Researcher: The target is the 12kD storage protein of taro, Colocasia esculenta, and the binder is a nanobody.

Target sequence: NIPFTNNLLFSGQVLYGDGRLTAKNHQLVMQGDCNLVLYGGKYGWQSNTHGNGEHCFLRLNHKGELIIKDDDFKTIWSSSSSSKQGDYVLILRDDGFAVIYGPAIWETSPQ

Starting nanobody: QVQLVESGGGLVQPGRSLRLSCAASGYDFSYYYMAWYRQAPGKQRELVASIASDGSTKYADSVKGRFTISRDNGKNTVYLQMNSLKPEDTAVYYCNVLGSDYWGQGTQVTVSS

Numbering is sequential along each chain, with no antibody scheme. How does the starting design sit?

Modeller: Every structure and outcome here is a computed prediction, untested by experiment. In the binder's CDR1 loop, Tyr31, Tyr32 and Tyr33 gather around target Tyr16. In CDR2, Ser50 and Ser56 hydrogen-bond to target His55, while Lys58 forms a salt bridge with target Asp71. In CDR3, Leu98 lies against target Phe57 and Asp71, and Asp101 pairs with target Arg59. Framework residues Tyr37 and Leu47 also reach target Asp71. Each mutant is made from, and compared with, the best design so far, called the parent.

Researcher: What does I51P in CDR2 do?

Modeller: It ranks far worse. Binder Ile51 only grazes target His55, yet with proline there is no reliable placement of the nanobody. So slight a contact explains little; proline may distort the backbone that supports CDR2.

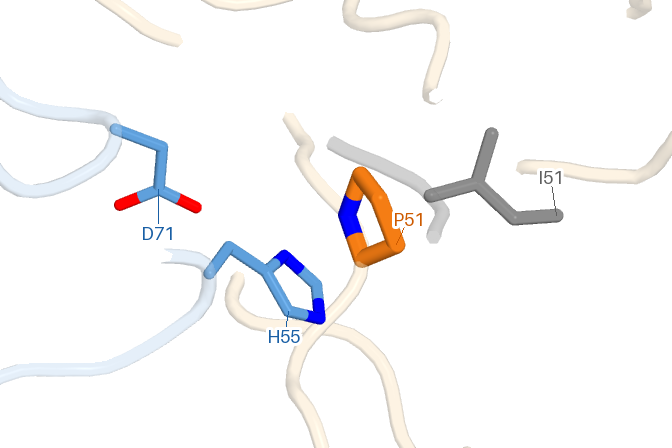
I51P laid onto the parent's pose near target His55 and Asp71, with the old side chain gray, the new one orange and target residues blue. Each close-up shows one of several predicted models, with close polar atoms joined by dashes; the text counts only contacts that most of the models share.

Researcher: And K58L, also in CDR2?

Modeller: This mutant is far inferior by the score. Binder Lys58 rests against target Glu54 and Asp71, pairing its charge with the latter. Leucine offers these acidic residues no charge, which may be why its pose is uncertain.

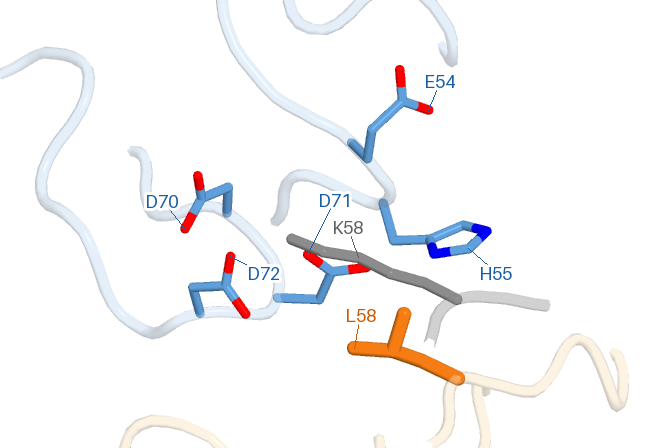
K58L beside target Glu54, His55, Asp70, Asp71 and Asp72.

Researcher: How about D101W in CDR3?

Modeller: It ranks about the same, so the parent stays. Tryptophan trades the salt bridge with target Arg59 for packing against that residue, and binder Tyr31 gains a hydrogen bond to the backbone of target Val14. The gains and the loss seem to balance.

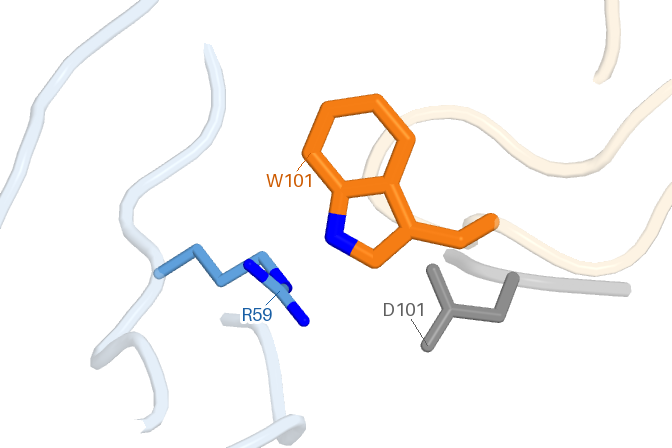
D101W beside target Arg59.

Researcher: What happens with K58Y?

Modeller: It ranks worse, though the drop is smaller than with leucine. Tyrosine can hydrogen-bond, but cannot replace the salt bridge to target Asp71, and no dependable pose emerges.

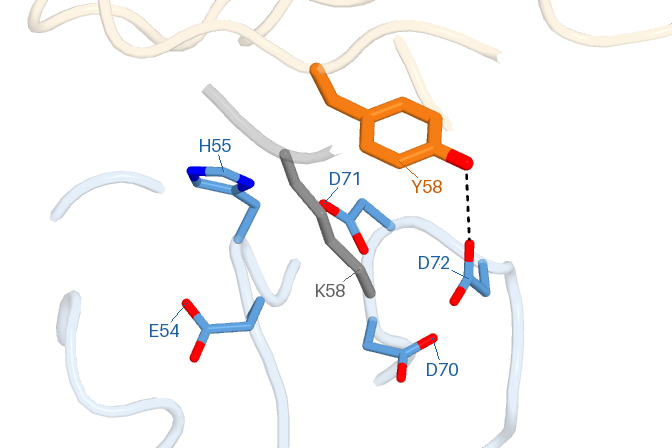
K58Y with target Glu54, His55, Asp70, Asp71 and Asp72.

Researcher: Suppose Y31M and Y32P in CDR1 come together with K58T?

Modeller: The combination ranks far worse. It removes two rings from target Tyr16 and the charge facing target Asp71, while proline restricts the loop. The binder's placement becomes uncertain, and the blame cannot be divided among the three.

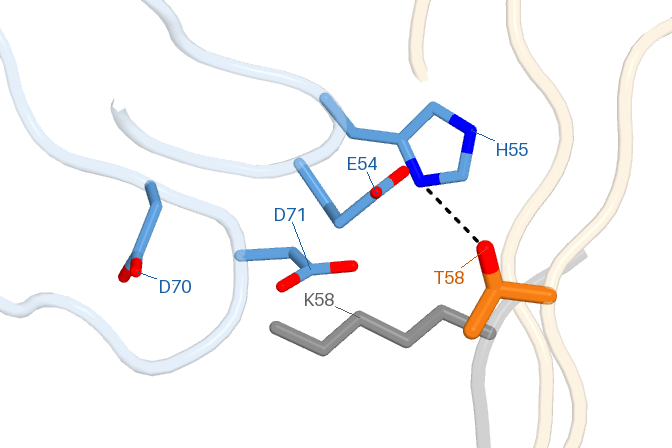
K58T with target Glu54, His55, Asp70 and Asp71.

Researcher: What about A52Y in CDR2, with L98F and G99D in CDR3?

Modeller: That mutant is superior by the score and becomes the parent. Binder Ala52 hardly reaches target His55, whereas tyrosine lies against both His55 and Asp71. Binder Phe98 keeps leucine's contacts, including a backbone hydrogen bond to target Tyr16, and adds target Phe73. Binder Asp99 retains glycine's backbone hydrogen bond to target Arg59, forms salt bridges with target Arg59 and Lys69, and nestles against target Phe57, Arg59 and Phe73.

Elsewhere, binder Tyr33 gains contacts with target Cys56 and Phe57, while binder Tyr31 and Tyr37 lose theirs. Fuller packing and matched charges plausibly help, but no single mutation can take the credit.

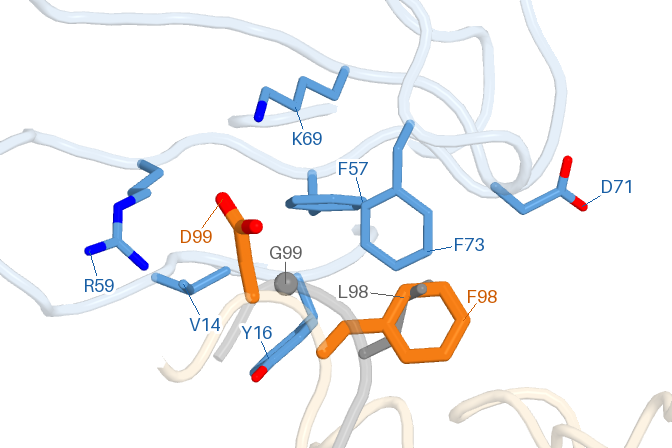
L98F and G99D among target Val14, Tyr16, Phe57, Arg59, Lys69, Asp71 and Phe73.

Researcher: How do Y33F, S56N and D101E fare, one in each CDR?

Modeller: Together they rank far worse. Phenylalanine lacks the hydroxyl through which binder Tyr33 can bond to the backbone of target Gly17 and Cys56. The other mutations lengthen the side chains meeting target His55 and Arg59. Without a trustworthy pose, the cause remains open.

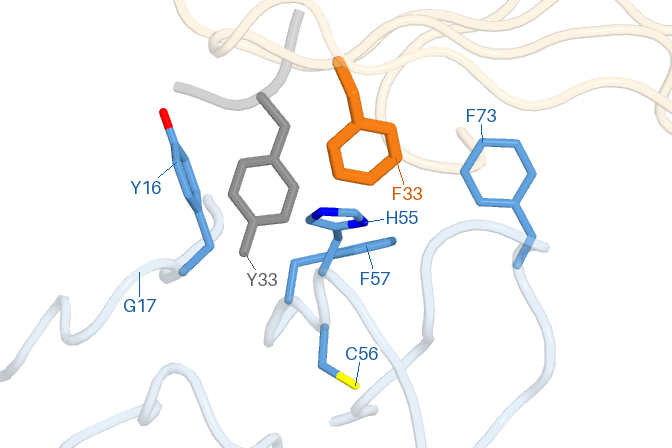
Y33F with target Tyr16, Gly17, His55, Cys56, Phe57 and Phe73.

Researcher: And Y31I with K58G?

Modeller: By the score, the pair is far inferior, and its pose is unresolved. In this parent, binder Tyr31 only brushes target Tyr16, while binder Lys58 forms salt bridges with target Asp71 and Asp72. The earlier single mutants make the lysine the likelier cause, though it is not isolated here.

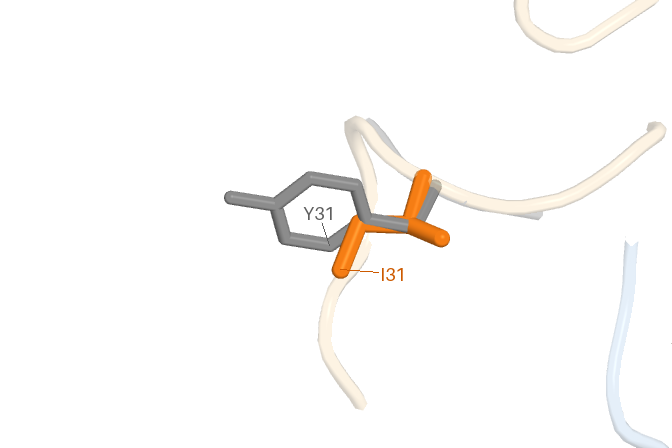
Y31I laid onto the parent's pose, with no target residue close enough to draw.

Researcher: What comes of Y52F, K58H and F98M?

Modeller: They rank far worse, with no reliable pose. Binder position 52 keeps a ring, but histidine, mostly neutral, is a poor substitute for lysine opposite target Asp71 and Asp72. Methionine also removes the ring lying against target Phe57 and Phe73. These effects cannot be separated.

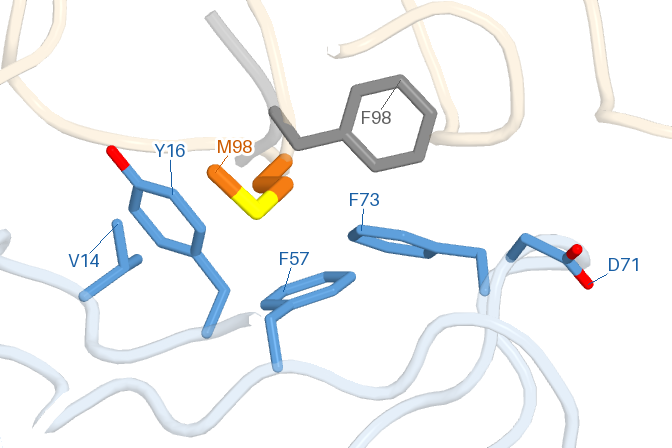
F98M with target Val14, Tyr16, Phe57, Asp71 and Phe73.

Researcher: What does D99P do alone?

Modeller: It is inferior by the score. Proline still touches target Phe57 and Phe73 and adds Val14, but loses the salt bridges to target Arg59 and Lys69 and the backbone hydrogen bond to Arg59. The pose shifts, bringing binder Tyr31 against target Tyr16 and Gly19 and taking binder Tyr33 off target Phe57. Packing apparently does not make up for the lost polar contacts.

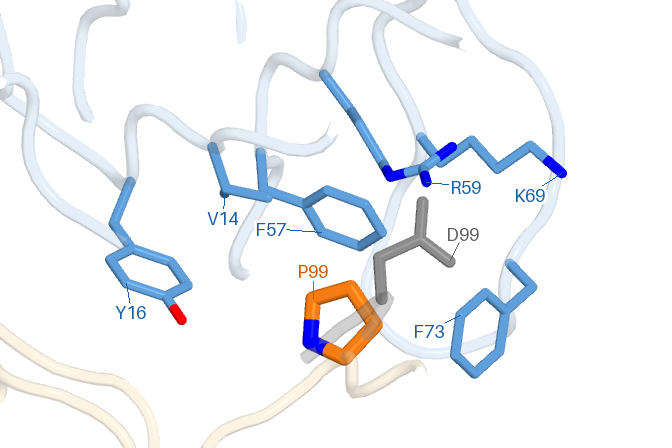
D99P with target Val14, Tyr16, Phe57, Arg59, Lys69 and Phe73.

Researcher: And Y33W in CDR1?

Modeller: It ranks better and is carried forward. Tryptophan gives up tyrosine's hydrogen bonds to the backbone of target Gly17 and Cys56, but covers target Cys56 as well as Tyr16, His55 and Phe57. Binder Tyr31 settles against target Tyr16 and Gly19, bonding to the Tyr16 backbone. Meanwhile, binder Phe98 leaves target Asp71, and binder Asp99 loses its salt bridge to target Arg59. A broader ring seems worth more here than the hydroxyl.

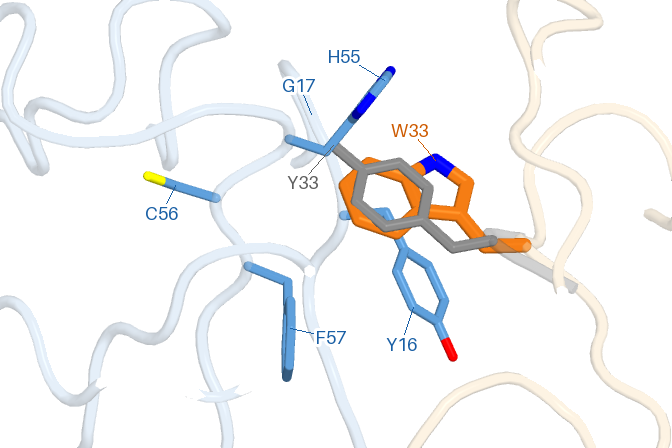
Y33W with target Tyr16, Gly17, His55, Cys56 and Phe57.

Researcher: What if W33Y is combined with Y52L and K58Q?

Modeller: The result is far inferior by the score. It undoes the tryptophan gain, removes the ring against target His55 and Asp71, and neutralizes the partner of target Asp71 and Asp72. All three could contribute, and the pose is too uncertain to say more.

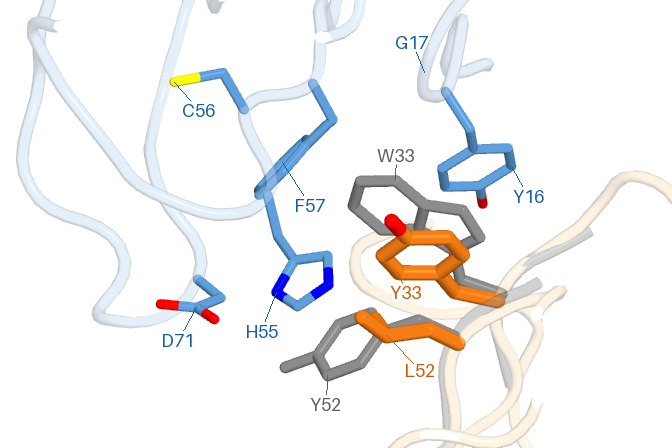
W33Y and Y52L laid onto the parent's pose, with target Tyr16, Gly17, His55, Cys56, Phe57 and Asp71.

Researcher: How about Y32F with Y52F?

Modeller: This pair ranks better, giving a new parent. Binder Phe32 lies against target Tyr16, and binder Phe52 against target His55 and Asp71, just as the tyrosines do. The hydroxyls appear dispensable, but the unchanged contacts do not explain the gain.

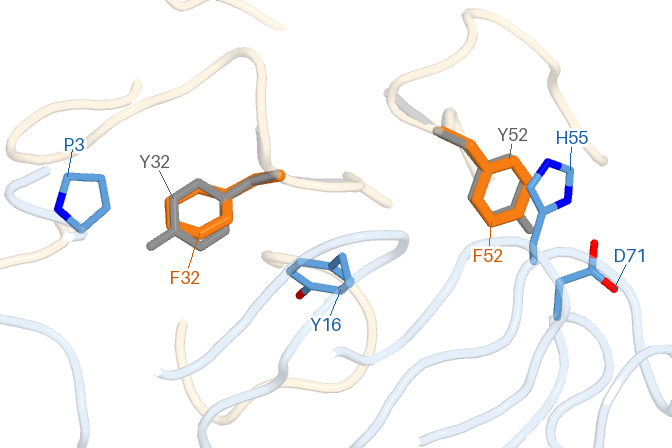
Y52F and Y32F with target Pro3, Tyr16, His55 and Asp71.

Researcher: What is the effect of F32D with D101E?

Modeller: The mutant ranks far worse and cannot be placed with confidence. Aspartate puts a charge where a ring meets target Tyr16. Glutamate lengthens binder Asp101, which in this parent hydrogen-bonds to target Gly12 and His62 besides pairing with target Arg59. Either could be responsible.

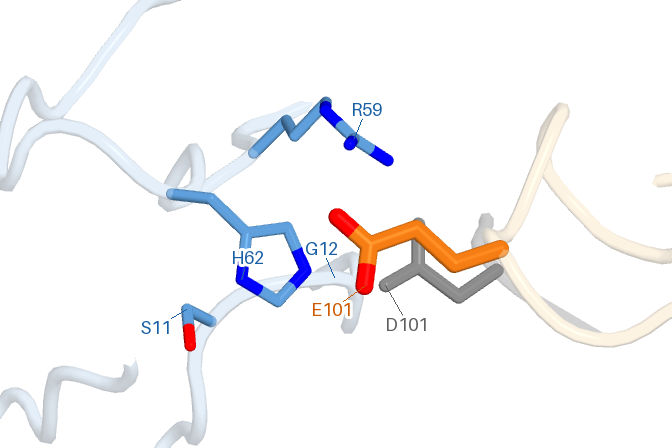
D101E laid onto the parent's pose, with target Ser11, Gly12, Arg59 and His62.

Researcher: And Y102N in CDR3?

Modeller: It is far inferior by the score. Binder Tyr102 rests on target Gln13 and hydrogen-bonds to it, whereas asparagine makes no lasting target contact, probably because it is too short. Binder Asp54 and Lys58 also lose hydrogen bonds to target His55 and Asp71, respectively. Gains elsewhere, including a restored salt bridge from binder Asp99 to target Arg59, evidently do not compensate.

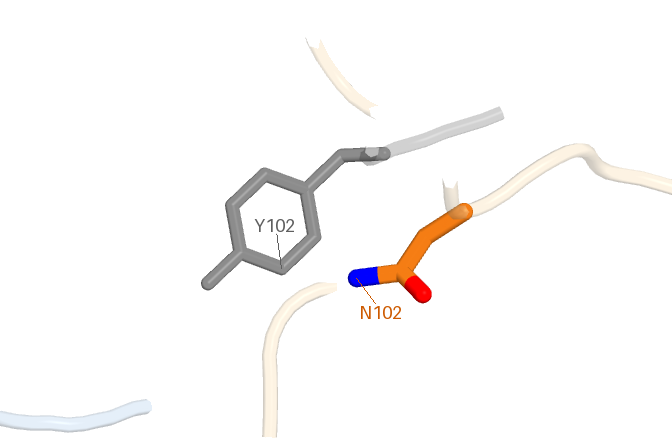
Y102N with the parent laid onto the mutant's pose and no target residue close enough to draw.

Researcher: What about Y31F in CDR1 with S100A in CDR3?

Modeller: They rank far worse. Binder Tyr31 touches target Tyr16 and Gly19 and bonds to the Tyr16 backbone, while binder Ser100 only skims the target. Neither replacement keeps a consistent contact, and binder Val97 comes off target Tyr16. Losing the Tyr31 hydroxyl is a plausible cause, but S100A may contribute.

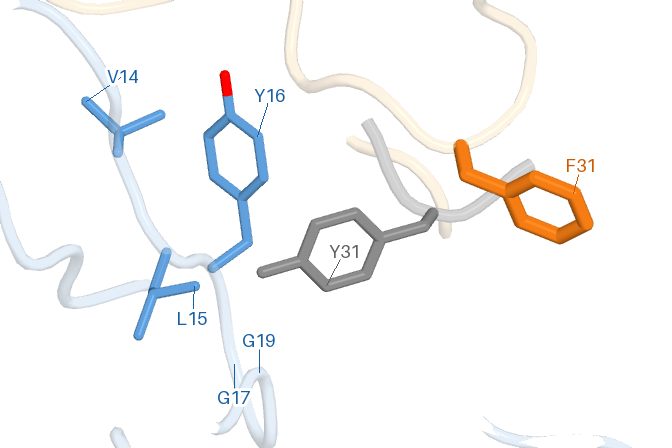
Y31F with target Val14, Leu15, Tyr16, Gly17 and Gly19.

Researcher: Which design is best overall?

Modeller: The one carrying Y32F, Y33W, A52F (by way of tyrosine), L98F and G99D. It ranks far better than the start, and its interface is predicted with confidence.

Its sequence is: QVQLVESGGGLVQPGRSLRLSCAASGYDFSYFWMAWYRQAPGKQRELVASIFSDGSTKYADSVKGRFTISRDNGKNTVYLQMNSLKPEDTAVYYCNVFDSDYWGQGTQVTVSS

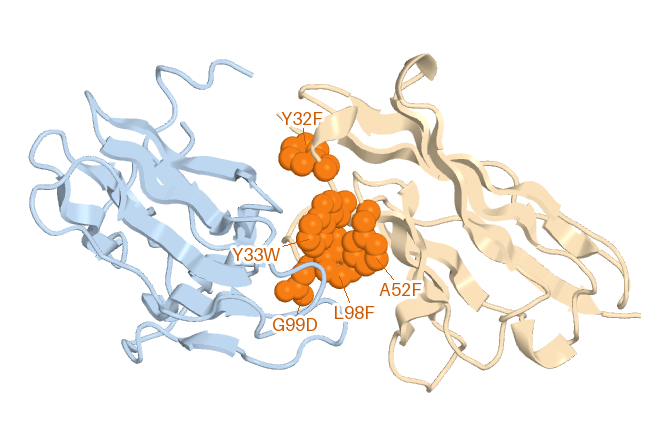
The final complex, with the target pale blue, the binder pale orange and side chains that differ from the start as orange spheres.

Researcher: So what does this target want from a binder?

Modeller: The predictions favor aromatic packing bordered by matched charges. Binder Phe32 covers target Tyr16, and binder Trp33 spans target Tyr16, His55, Cys56 and Phe57. Binder Phe52 meets target His55 and Asp71, while binder Phe98 lies against target Tyr16, Phe57 and Phe73. Among these, only tryptophan's benefit is shown in isolation.

Around the rings, they favor binder Lys58 opposite target Asp71 and Asp72, Asp99 near target Lys69 and Arg59, Tyr102 on target Gln13, and probably Tyr31 at the target Tyr16 backbone. Binder Asp101 suits target Arg59, although tryptophan does about as well in the starting design.

They argue against replacing binder Lys58, since every mutant lacking it ranks worse, against proline at binder positions 51 and 99, and against shortening Tyr102 to asparagine. Aspartate at 32 and glutamate at 101 are also suspect, though that evidence comes only from combined mutations.